The target is a tetratricopeptide repeat protein from Enterobacteriaceae.

Target sequence: CWTKGTRSVMLDTAVKDCTRAIELSEDTSGPLDSRAMVWFRLGRFEDALADLDAVLAAEPGQAASRFLRAVVLQQLRRDAEAASELKIARRITPSV

Starting antibody Fv, numbered sequentially along each chain: VH: EVQLVQSGAEVKKPGESLRISCKGSGYTFTSAMIEWVRQMPGKGLEWMGDIYTGNSETTYSPSFQGHVTISADKSISTAYLQWSSLKASDTAMYYCARLAYEESQQENYWGQGTLVTVSS VL: DIVMTQTPLSLPVTPGEPASISCKSSQSLSLSPGQGPFLTWYLQKPGQSPQLLIYWASKRASGVPDRFSGSGSGTDFTLKISRVEAEDVGVYYCQNLLQDPLTFGQGTKLEIK

Co-folded model of the target and the binder:
């Protein structure tokens, strides 16, 4: 579903593919992160936020998902929350 | 191993300038937040601000905005805290630290502290 | 600014007895359900840098004995020591790690009486 999510003309299909992958998976973090990106590109910011909340509840150390969440929050004009998210993401140390 | 090593103790007079340093090792310096913390004699810990070494973006606690400058030099893996004009009230221990939030990293890293004494 | 309030500020304890320290924040330290609490506990032993004890309100840092435990959510947090030892002497701090400024509590000085 990631490949479809990077092409705007296929975004509705990408959402359906990501949703199906979520339903079939024990570990839903990858598909949820991909669906959040598709929601973001569609301008569906509350839907993107909900998917990112689910990712980060399961995997709080996912810095990339926190960065996207900060961008989504900025689009929703929730600037203080976005600033917190960005600072938390920057404090997460990458694996060596 | 990850280490933060700070410059040595300083004895200064009011009005003098000072820059203290915090050198990081044992990790990649270029994508880290370095935090600065003050502890006045006999007092608690106070967060002063930080720097993201990836782009040198700084944030200051409102209590310290305009009073200190935080900077970094990536080429030598070093963060700095500096004053252009010290006051007696700047007498304190200053720590640099890296704070960690994620479950796979169960340690903070603190420098050993730099004692700054400002007296007439 | 998030205000962090610790009680008590002074805690004399008989060796072998339990100790409990309260930390209250002026607002929730969670970003959303399941995201947080972004609260950290430190011990600063005499003459030393602070050392991490507990992160995420309840998770013990590497090398921290299991007699230390943290609990709480929302705005109310507790650090407990099940059986105090002489090496536990020092000042305990809680810290907000949710948003800037990353404020500390006032500190709780634990002493053996």
């Amino acid at each position: 579903c990631w490949t479809k999510g990077t092409r705007s003309v296929m975004l509705d299909t990408a959402v359906k593919d990501c949703t199906r992958a979520i339903e079939l998976s024990e570990d839903t973090s990858g598909p949820l992160d991909s669906r959040a990106m598709v929601w973001f590109r569609l301008g569906r910011f509350e839907d993107a936020l909900a998917d990112l909340d689910a990712v980060l509840a399961a995997e709080p150390g996912q810095a990339a998902s926190r960065f996207l969440r900060a961008v989504v929050l900025q689009q929703l004009r929730r600037d203080a929350e976005a600033a917190s998210e960005l600072k938390i993401a920057r404090r997460i140390t990458p694996s060596v | 191993e990850v280490q933060l090593v700070q410059s040595g103790a300083e004895v200064k007079k009011p009005g003098e300038s000072l820059r203290i340093s915090c050198k990081g090792s044992g990790y990649t310096f270029t994508s880290a937040m370095i935090e600065w913390v003050r502890q006045m004699p006999g007092k608690g810990l106070e967060w002063m601000g930080d720097i993201y070494t990836g782009n040198s973006e700084t944030t200051y606690s409102p209590s310290f905005q305009g009073h200190v400058t935080i900077s970094a030099d990536k080429s030598i893996s070093t963060a700095y805290l500096q004053w252009s004009s010290l006051k007696a009230s700047d007498t304190a221990m200053y720590y640099c630290a890296r704070l960690a939030y994620e479950e796979s990293q169960q340690e903070n890293y603190w420098g050993q502290g730099t004692l700054v004494t400002v007296s007439s | 600014d998030i205000v962090m309030t610790q009680t008590p500020l002074s805690l004399p304890v008989t060796p072998g007895e339990p100790a409990s320290i309260s930390c209250k924040s002026s607002q929730s330290l969670s970003l959303s359900p399941g995201q947080g609490p972004f609260l950290t506990w430190y011990l600063q032993k005499p003459g030393q840098s602070p050392q991490l004890l507990i992160y995420w309100a309840s998770k013990r840092a590497s090398g921290v004995p299991d007699r230390f435990s943290g609990s709480g959510s929302g705005t109310d947090f507790t650090l407990k020591i099940s059986r105090v030892e002489a090496e536990d002497v020092g000042v305990y701090y809680c810290q907000n790690l949710l948003q800037d400024p990353l404020t500390f509590g006032q500190g709780t000085k634990l002493e053996i009486k």

All structures and outcomes here are computed predictions, and none has been confirmed by experiment.

## Trial 1: Heavy 59 and light 100

Heavy T59S with light D100L is predicted to bind far more weakly than the starting design, our first template. In the template, heavy T59 hydrogen-bonds to target K87, and light D100 forms salt bridges with target K87 and R91. The variant cannot be placed reliably, so its contacts are unknown. Leucine cannot pair with either positive side chain, which makes the lost charge a likely cause.

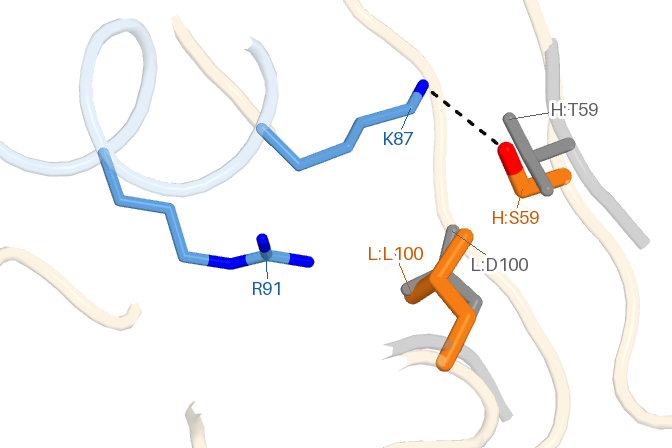
Light D100L and heavy T59S beside target K87 and R91, with old side chains gray, new ones orange and target residues blue. Throughout, dashed lines are the polar contacts of just the one model drawn; the text counts only contacts that most of the models share.

## Trial 2: Heavy 57 and 98, light 98

Heavy E57Y, heavy R98K and light L98F are strongly disfavored by the calculation. In the template, heavy E57 pairs with target R90, heavy R98 hydrogen-bonds to target T93, and light L98 makes a backbone hydrogen bond to target S84. No dependable complex emerges for comparison, but tyrosine cannot preserve the salt bridge, which may account for some of the loss.

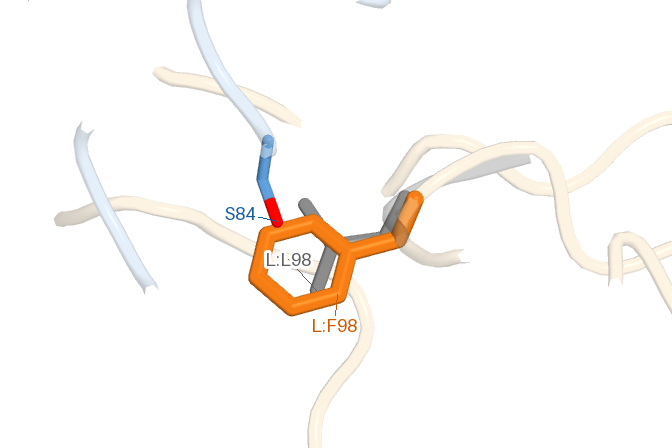
Light L98F beside target S84.

## Trial 3: Heavy 59 and 99, light 98

With heavy T59S, heavy L99P and light L98F, predicted binding is about the same, and the template stays. Serine retains the hydroxyl and its bond to target K87. Phenylalanine keeps the backbone bond to target S84 and adds packing there. Proline settles against target R91, while heavy M33 loses contact with target K87. Since T59S and L98F are tolerated here, their companions probably caused the earlier losses.

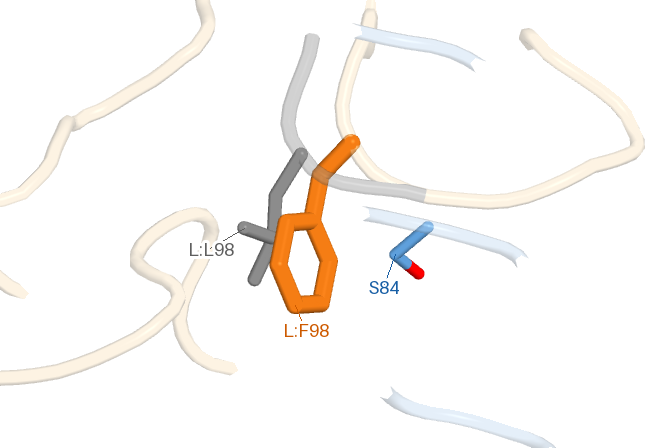
Light L98F with target S84.

## Trial 4: Heavy 105, light 38 and 98

Heavy Q105P, light F38K and light L98F are expected to hurt binding severely. Proline lacks the amide with which heavy Q105 can hydrogen-bond to target T93. Lysine replaces a ring resting on target I88 and brings positive charge near target R66. Either could be costly, but the modelled placement is too uncertain to tell.

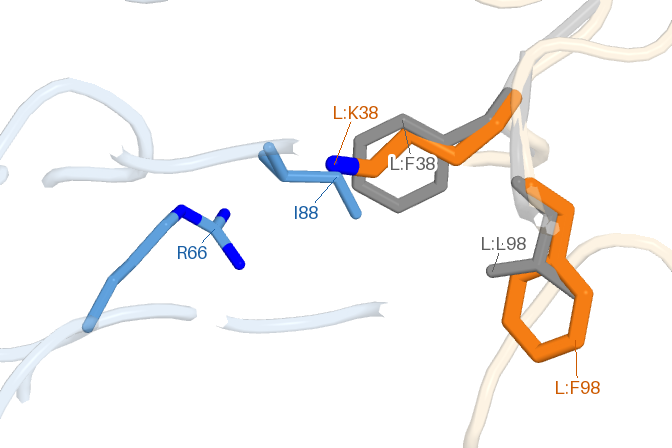
Light F38K and L98F laid onto the template's pose, with target R66 and I88.

## Trial 5: Light 32 and 98

Light S32A and L98V leave predicted binding essentially unchanged and are not kept. Alanine, like serine, only grazes target D53 and R69. Valine preserves the backbone bond to target S84, as phenylalanine did, suggesting that this contact asks little of the side chain.

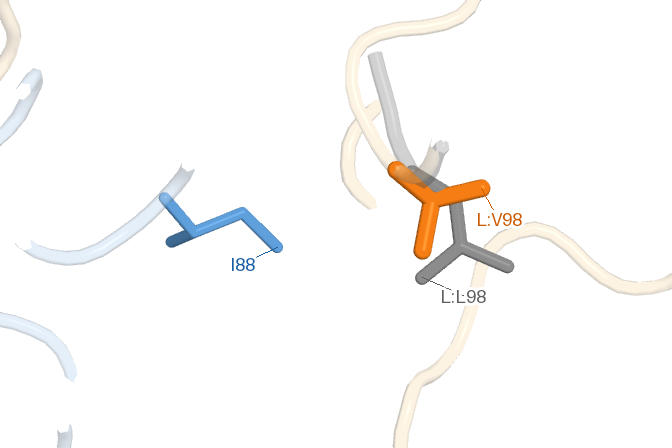
Light L98V near target I88.

## Trial 6: Heavy 35, light 35 and 99

Heavy E35Q, light Q35I and light Q99L are predicted to impair binding greatly. Heavy E35 forms a salt bridge with target R91, light Q35 lies against target L56 and hydrogen-bonds to target R66, and light Q99 hardly reaches target S84. The variant has no trustworthy placement, but neutralizing the acid and removing the amide at light 35 plausibly sacrifices both polar links.

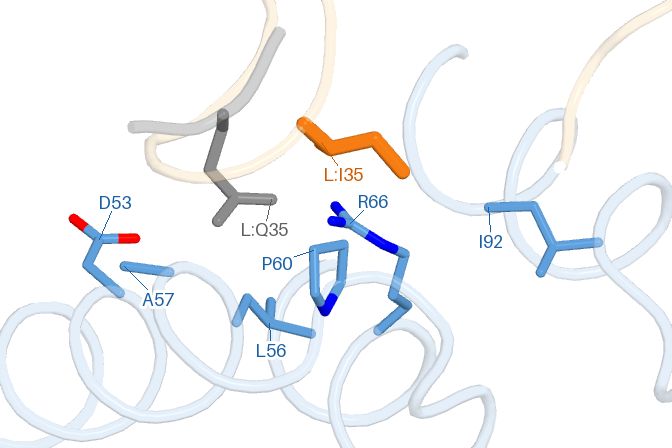
Light Q35I among target D53, L56, A57, P60, R66 and I92.

## Trial 7: Heavy 35, light 35 and 97

With heavy E35G, light Q35K and light L97M, predicted binding is weaker, and the complex is again uncertain. Glycine removes an acidic partner of target R91, and lysine may be repelled by target R66. Light L97 only brushes target I88 in the template, so its contacts offer little explanation.

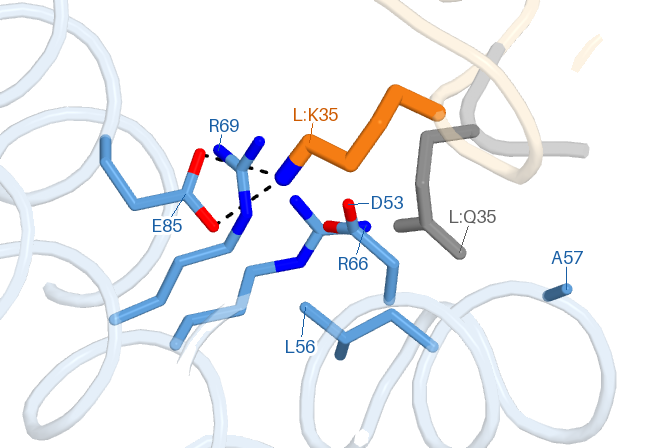
Light Q35K among target D53, L56, A57, R66, R69 and E85.

## Trial 8: Light 31, 38 and 100

Light L31E, F38Y and D100R are heavily disfavored by the calculation. No reliable structure results, but the charge reversal is suspect: arginine would face target K87 and R91, the aspartate's former partners. L31E also puts an acid near target E85, among mixed charges, while F38Y adds a hydroxyl to the ring beside target I88.

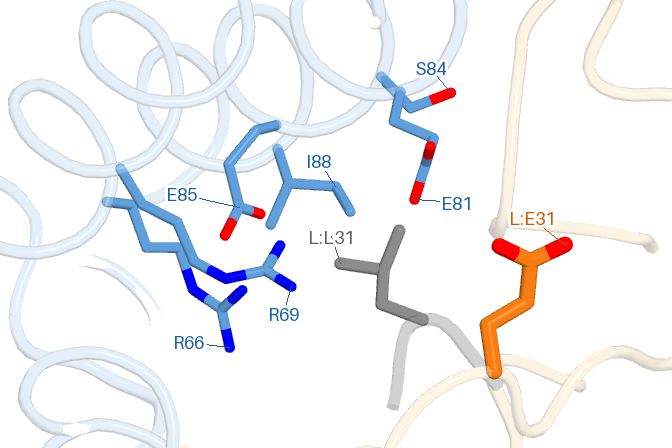
Light L31E laid onto the template's pose, with target R66, R69, E81, S84, E85 and I88.

## Trial 9: Heavy 102 and light 36

Heavy E102D with light G36P is predicted to improve binding and becomes the template. The glutamate only skimmed target G61 and T93, whereas the shorter aspartate rests against target I92. Proline meets target P60, where glycine had no lasting contact, and may also stiffen its loop. Heavy M33 loses its contact with target K87. The added packing may explain the gain, though neither substitution is tested alone.

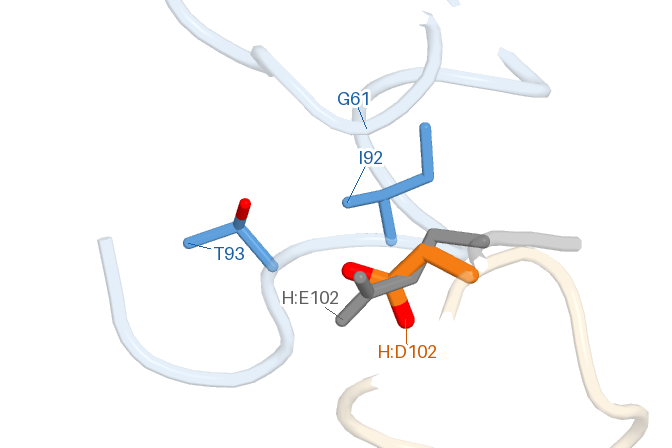
Heavy E102D with target G61, I92 and T93.

## Trial 10: Heavy 33, light 34 and 38

Heavy M33W, light G34D and light F38Y are expected to hurt, so the template stands. Methionine lay against target R90 and R91; tryptophan keeps the R91 contact and hydrogen-bonds to the R90 backbone. Tyrosine adds a hydrogen bond to target R66, and light 34 remains peripheral. However, heavy D50 loses its salt bridge to target K87, and heavy Y52 its packing on target R90. The bulky tryptophan may gain a bond at its neighbors' expense.

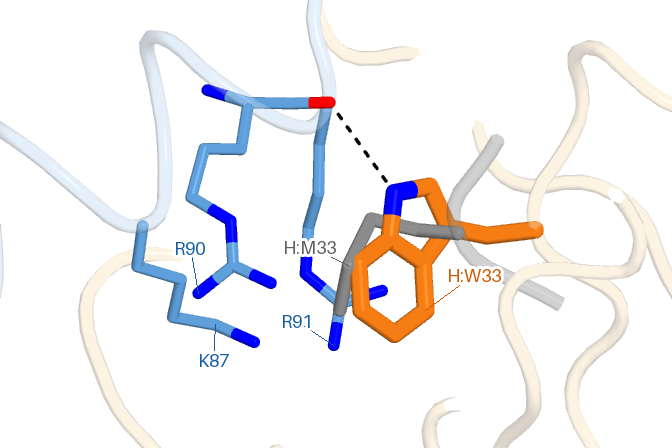
Heavy M33W with target K87, R90 and R91.

## Trial 11: Heavy 52, light 56 and 102

The variant carrying heavy Y52A, light W56F and light L102W is predicted to bind more weakly and is set aside. Alanine gives up the ring's contact with target R90. Phenylalanine covers target P60 but no longer G61, while light 102 still meets target R91. The binder shifts, and despite new contacts elsewhere, the salt bridges from heavy D50 to target K87 and heavy E57 to target R90 break. Altered side-chain sizes may have misaligned these charges.

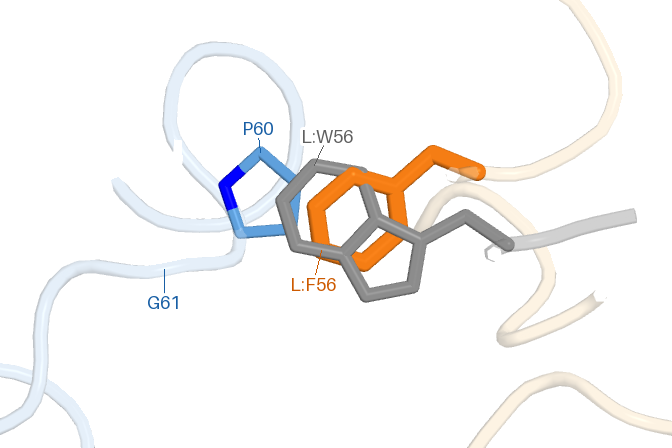
Light W56F beside target P60 and G61.

## Trial 12: Light 32 and 38

Light S32G and F38E are favored by the calculation, and both enter the template. Glutamate retains the ring's contact with target I88 but not its packing on target R66, and glycine stays marginal near target R69. Light L31 gains contacts with target E81 and S84, and heavy M33 regains target K87. Meanwhile, heavy E35 and D50 lose their salt bridges to target R91, and heavy Y101 leaves target I88.

This mixed exchange does not clearly explain the gain. An acid may suit the positive surroundings of target R66, consistent with the poorer predictions for variants carrying lysine or tyrosine at light 38.

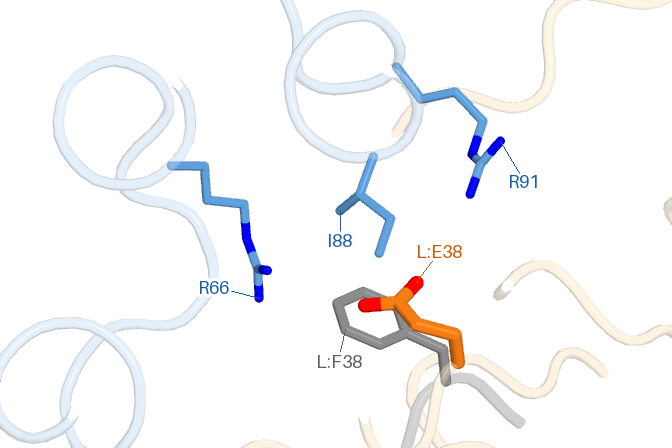
Light F38E with target R66, I88 and R91.

## Trial 13: Light 98 and 100

Light L98V with D100E is predicted to impair binding and is dropped. The backbone bond to target S84 and the salt bridge to target K87 both survive, and heavy E35 and D50 regain target R91. Light L31, however, trades its packing on target E81, S84 and E85 for a backbone bond to target R69. Because L98V was tolerated earlier, the longer glutamate is the likelier cause, perhaps by nudging the light chain out of position.

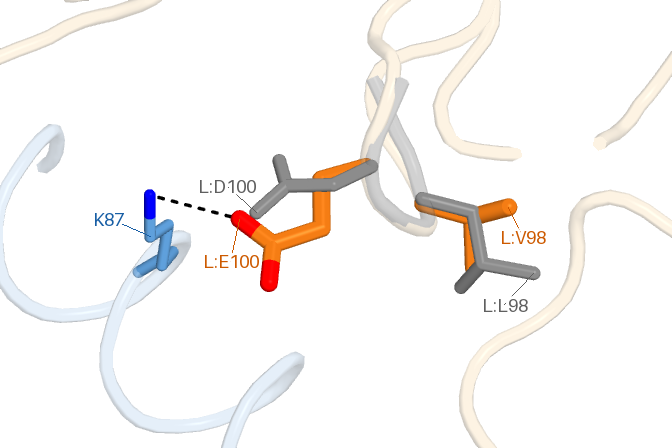
Light D100E and L98V with target K87, the old binder laid onto the new pose.

## Trial 14: Heavy 55, light 35 and 36

With heavy N55D, light Q35H and light P36W, predicted binding is stronger, giving a new template. Asparagine scarcely reached target R90, but the similarly sized aspartate forms a salt bridge with it. Histidine keeps the contact with target L56, exchanges a hydrogen bond to target R66 for one to D53, and lies against target R69. Tryptophan maintains the packing on target P60 and adds a hydrogen bond to the target A57 backbone, which proline cannot donate.

Elsewhere, heavy E35 recovers target R91, while heavy M33 and light L97 lose packing on target K87 and R91, respectively. Any of the three substitutions could contribute.

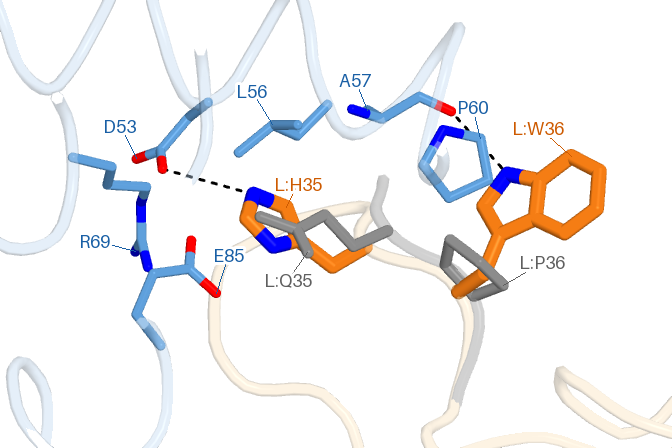
Light Q35H and P36W with target D53, L56, A57, P60, R69 and E85, the old binder laid onto the new pose.

## Trial 15: Heavy 27 and 52

Heavy Y27W and Y52F make no appreciable difference to predicted binding, and the template is retained. Phenylalanine rests on target R90 as tyrosine did, suggesting that the hydroxyl is dispensable. Heavy 27 loses its contact with target V96, and heavy D102 its packing on target T93, without an evident net cost.

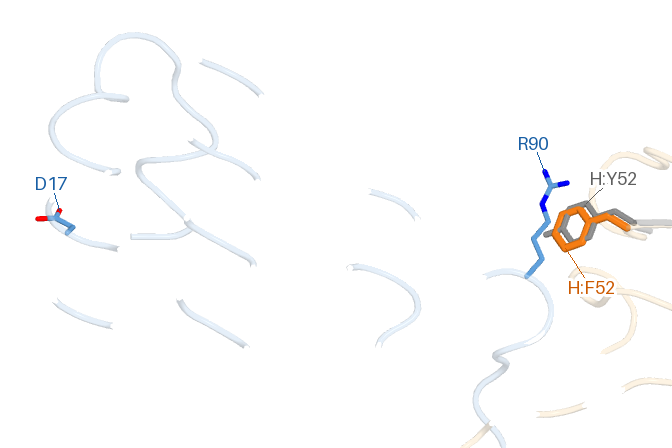
Heavy Y52F with target D17 and R90.

## What this target wants from a binder

The best design is the template from trial 14, carrying heavy N55D and E102D with light S32G, Q35H, G36W and F38E. It is predicted to bind far more tightly than the start, with moderate confidence in the modelled interface.

Final sequence: VH: EVQLVQSGAEVKKPGESLRISCKGSGYTFTSAMIEWVRQMPGKGLEWMGDIYTGDSETTYSPSFQGHVTISADKSISTAYLQWSSLKASDTAMYYCARLAYDESQQENYWGQGTLVTVSS VL: DIVMTQTPLSLPVTPGEPASISCKSSQSLSLGPGHWPELTWYLQKPGQSPQLLIYWASKRASGVPDRFSGSGSGTDFTLKISRVEAEDVGVYYCQNLLQDPLTFGQGTKLEIK

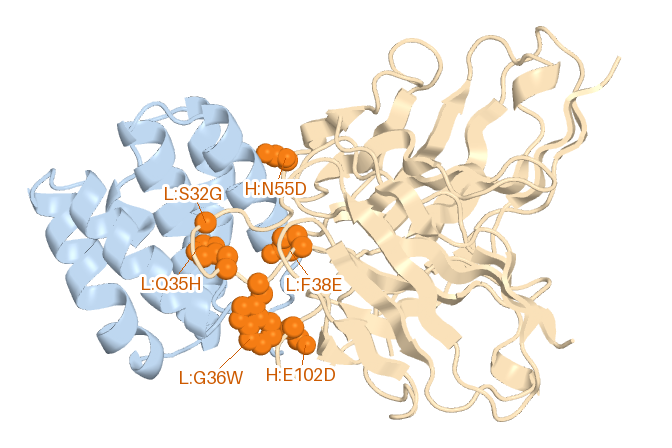
The whole final complex, with the target pale blue, the binder pale orange and side chains that differ from the start as orange spheres.

The predictions favor acids facing the target's basic helix: heavy D50 and light D100 for target K87, heavy D55 and E57 for target R90, and heavy E35 for target R91. Methionine at heavy 33 and an aromatic ring at heavy 52 supply packing alongside them, while heavy Y101 and D102 meet the adjoining loop at target T93.

On the light chain, the favored design has glutamate at 38, which in the final model pairs with target R66. Rings capable of hydrogen bonding at light 35 and 36 engage the target from D53 to P60, light W56 covers target P60 and G61, and light L31 lies along target E81, S84 and E85. Light 98 bonds through the backbone and tolerates several hydrophobic side chains.

The calculations disfavor combinations that remove the acids at heavy 35, heavy 57 or light 100, lengthen light D100, put lysine near target R66, enlarge heavy 33 or strip the ring from heavy 52. Because the substitutions were always made in groups, these preferences for individual positions remain inferences.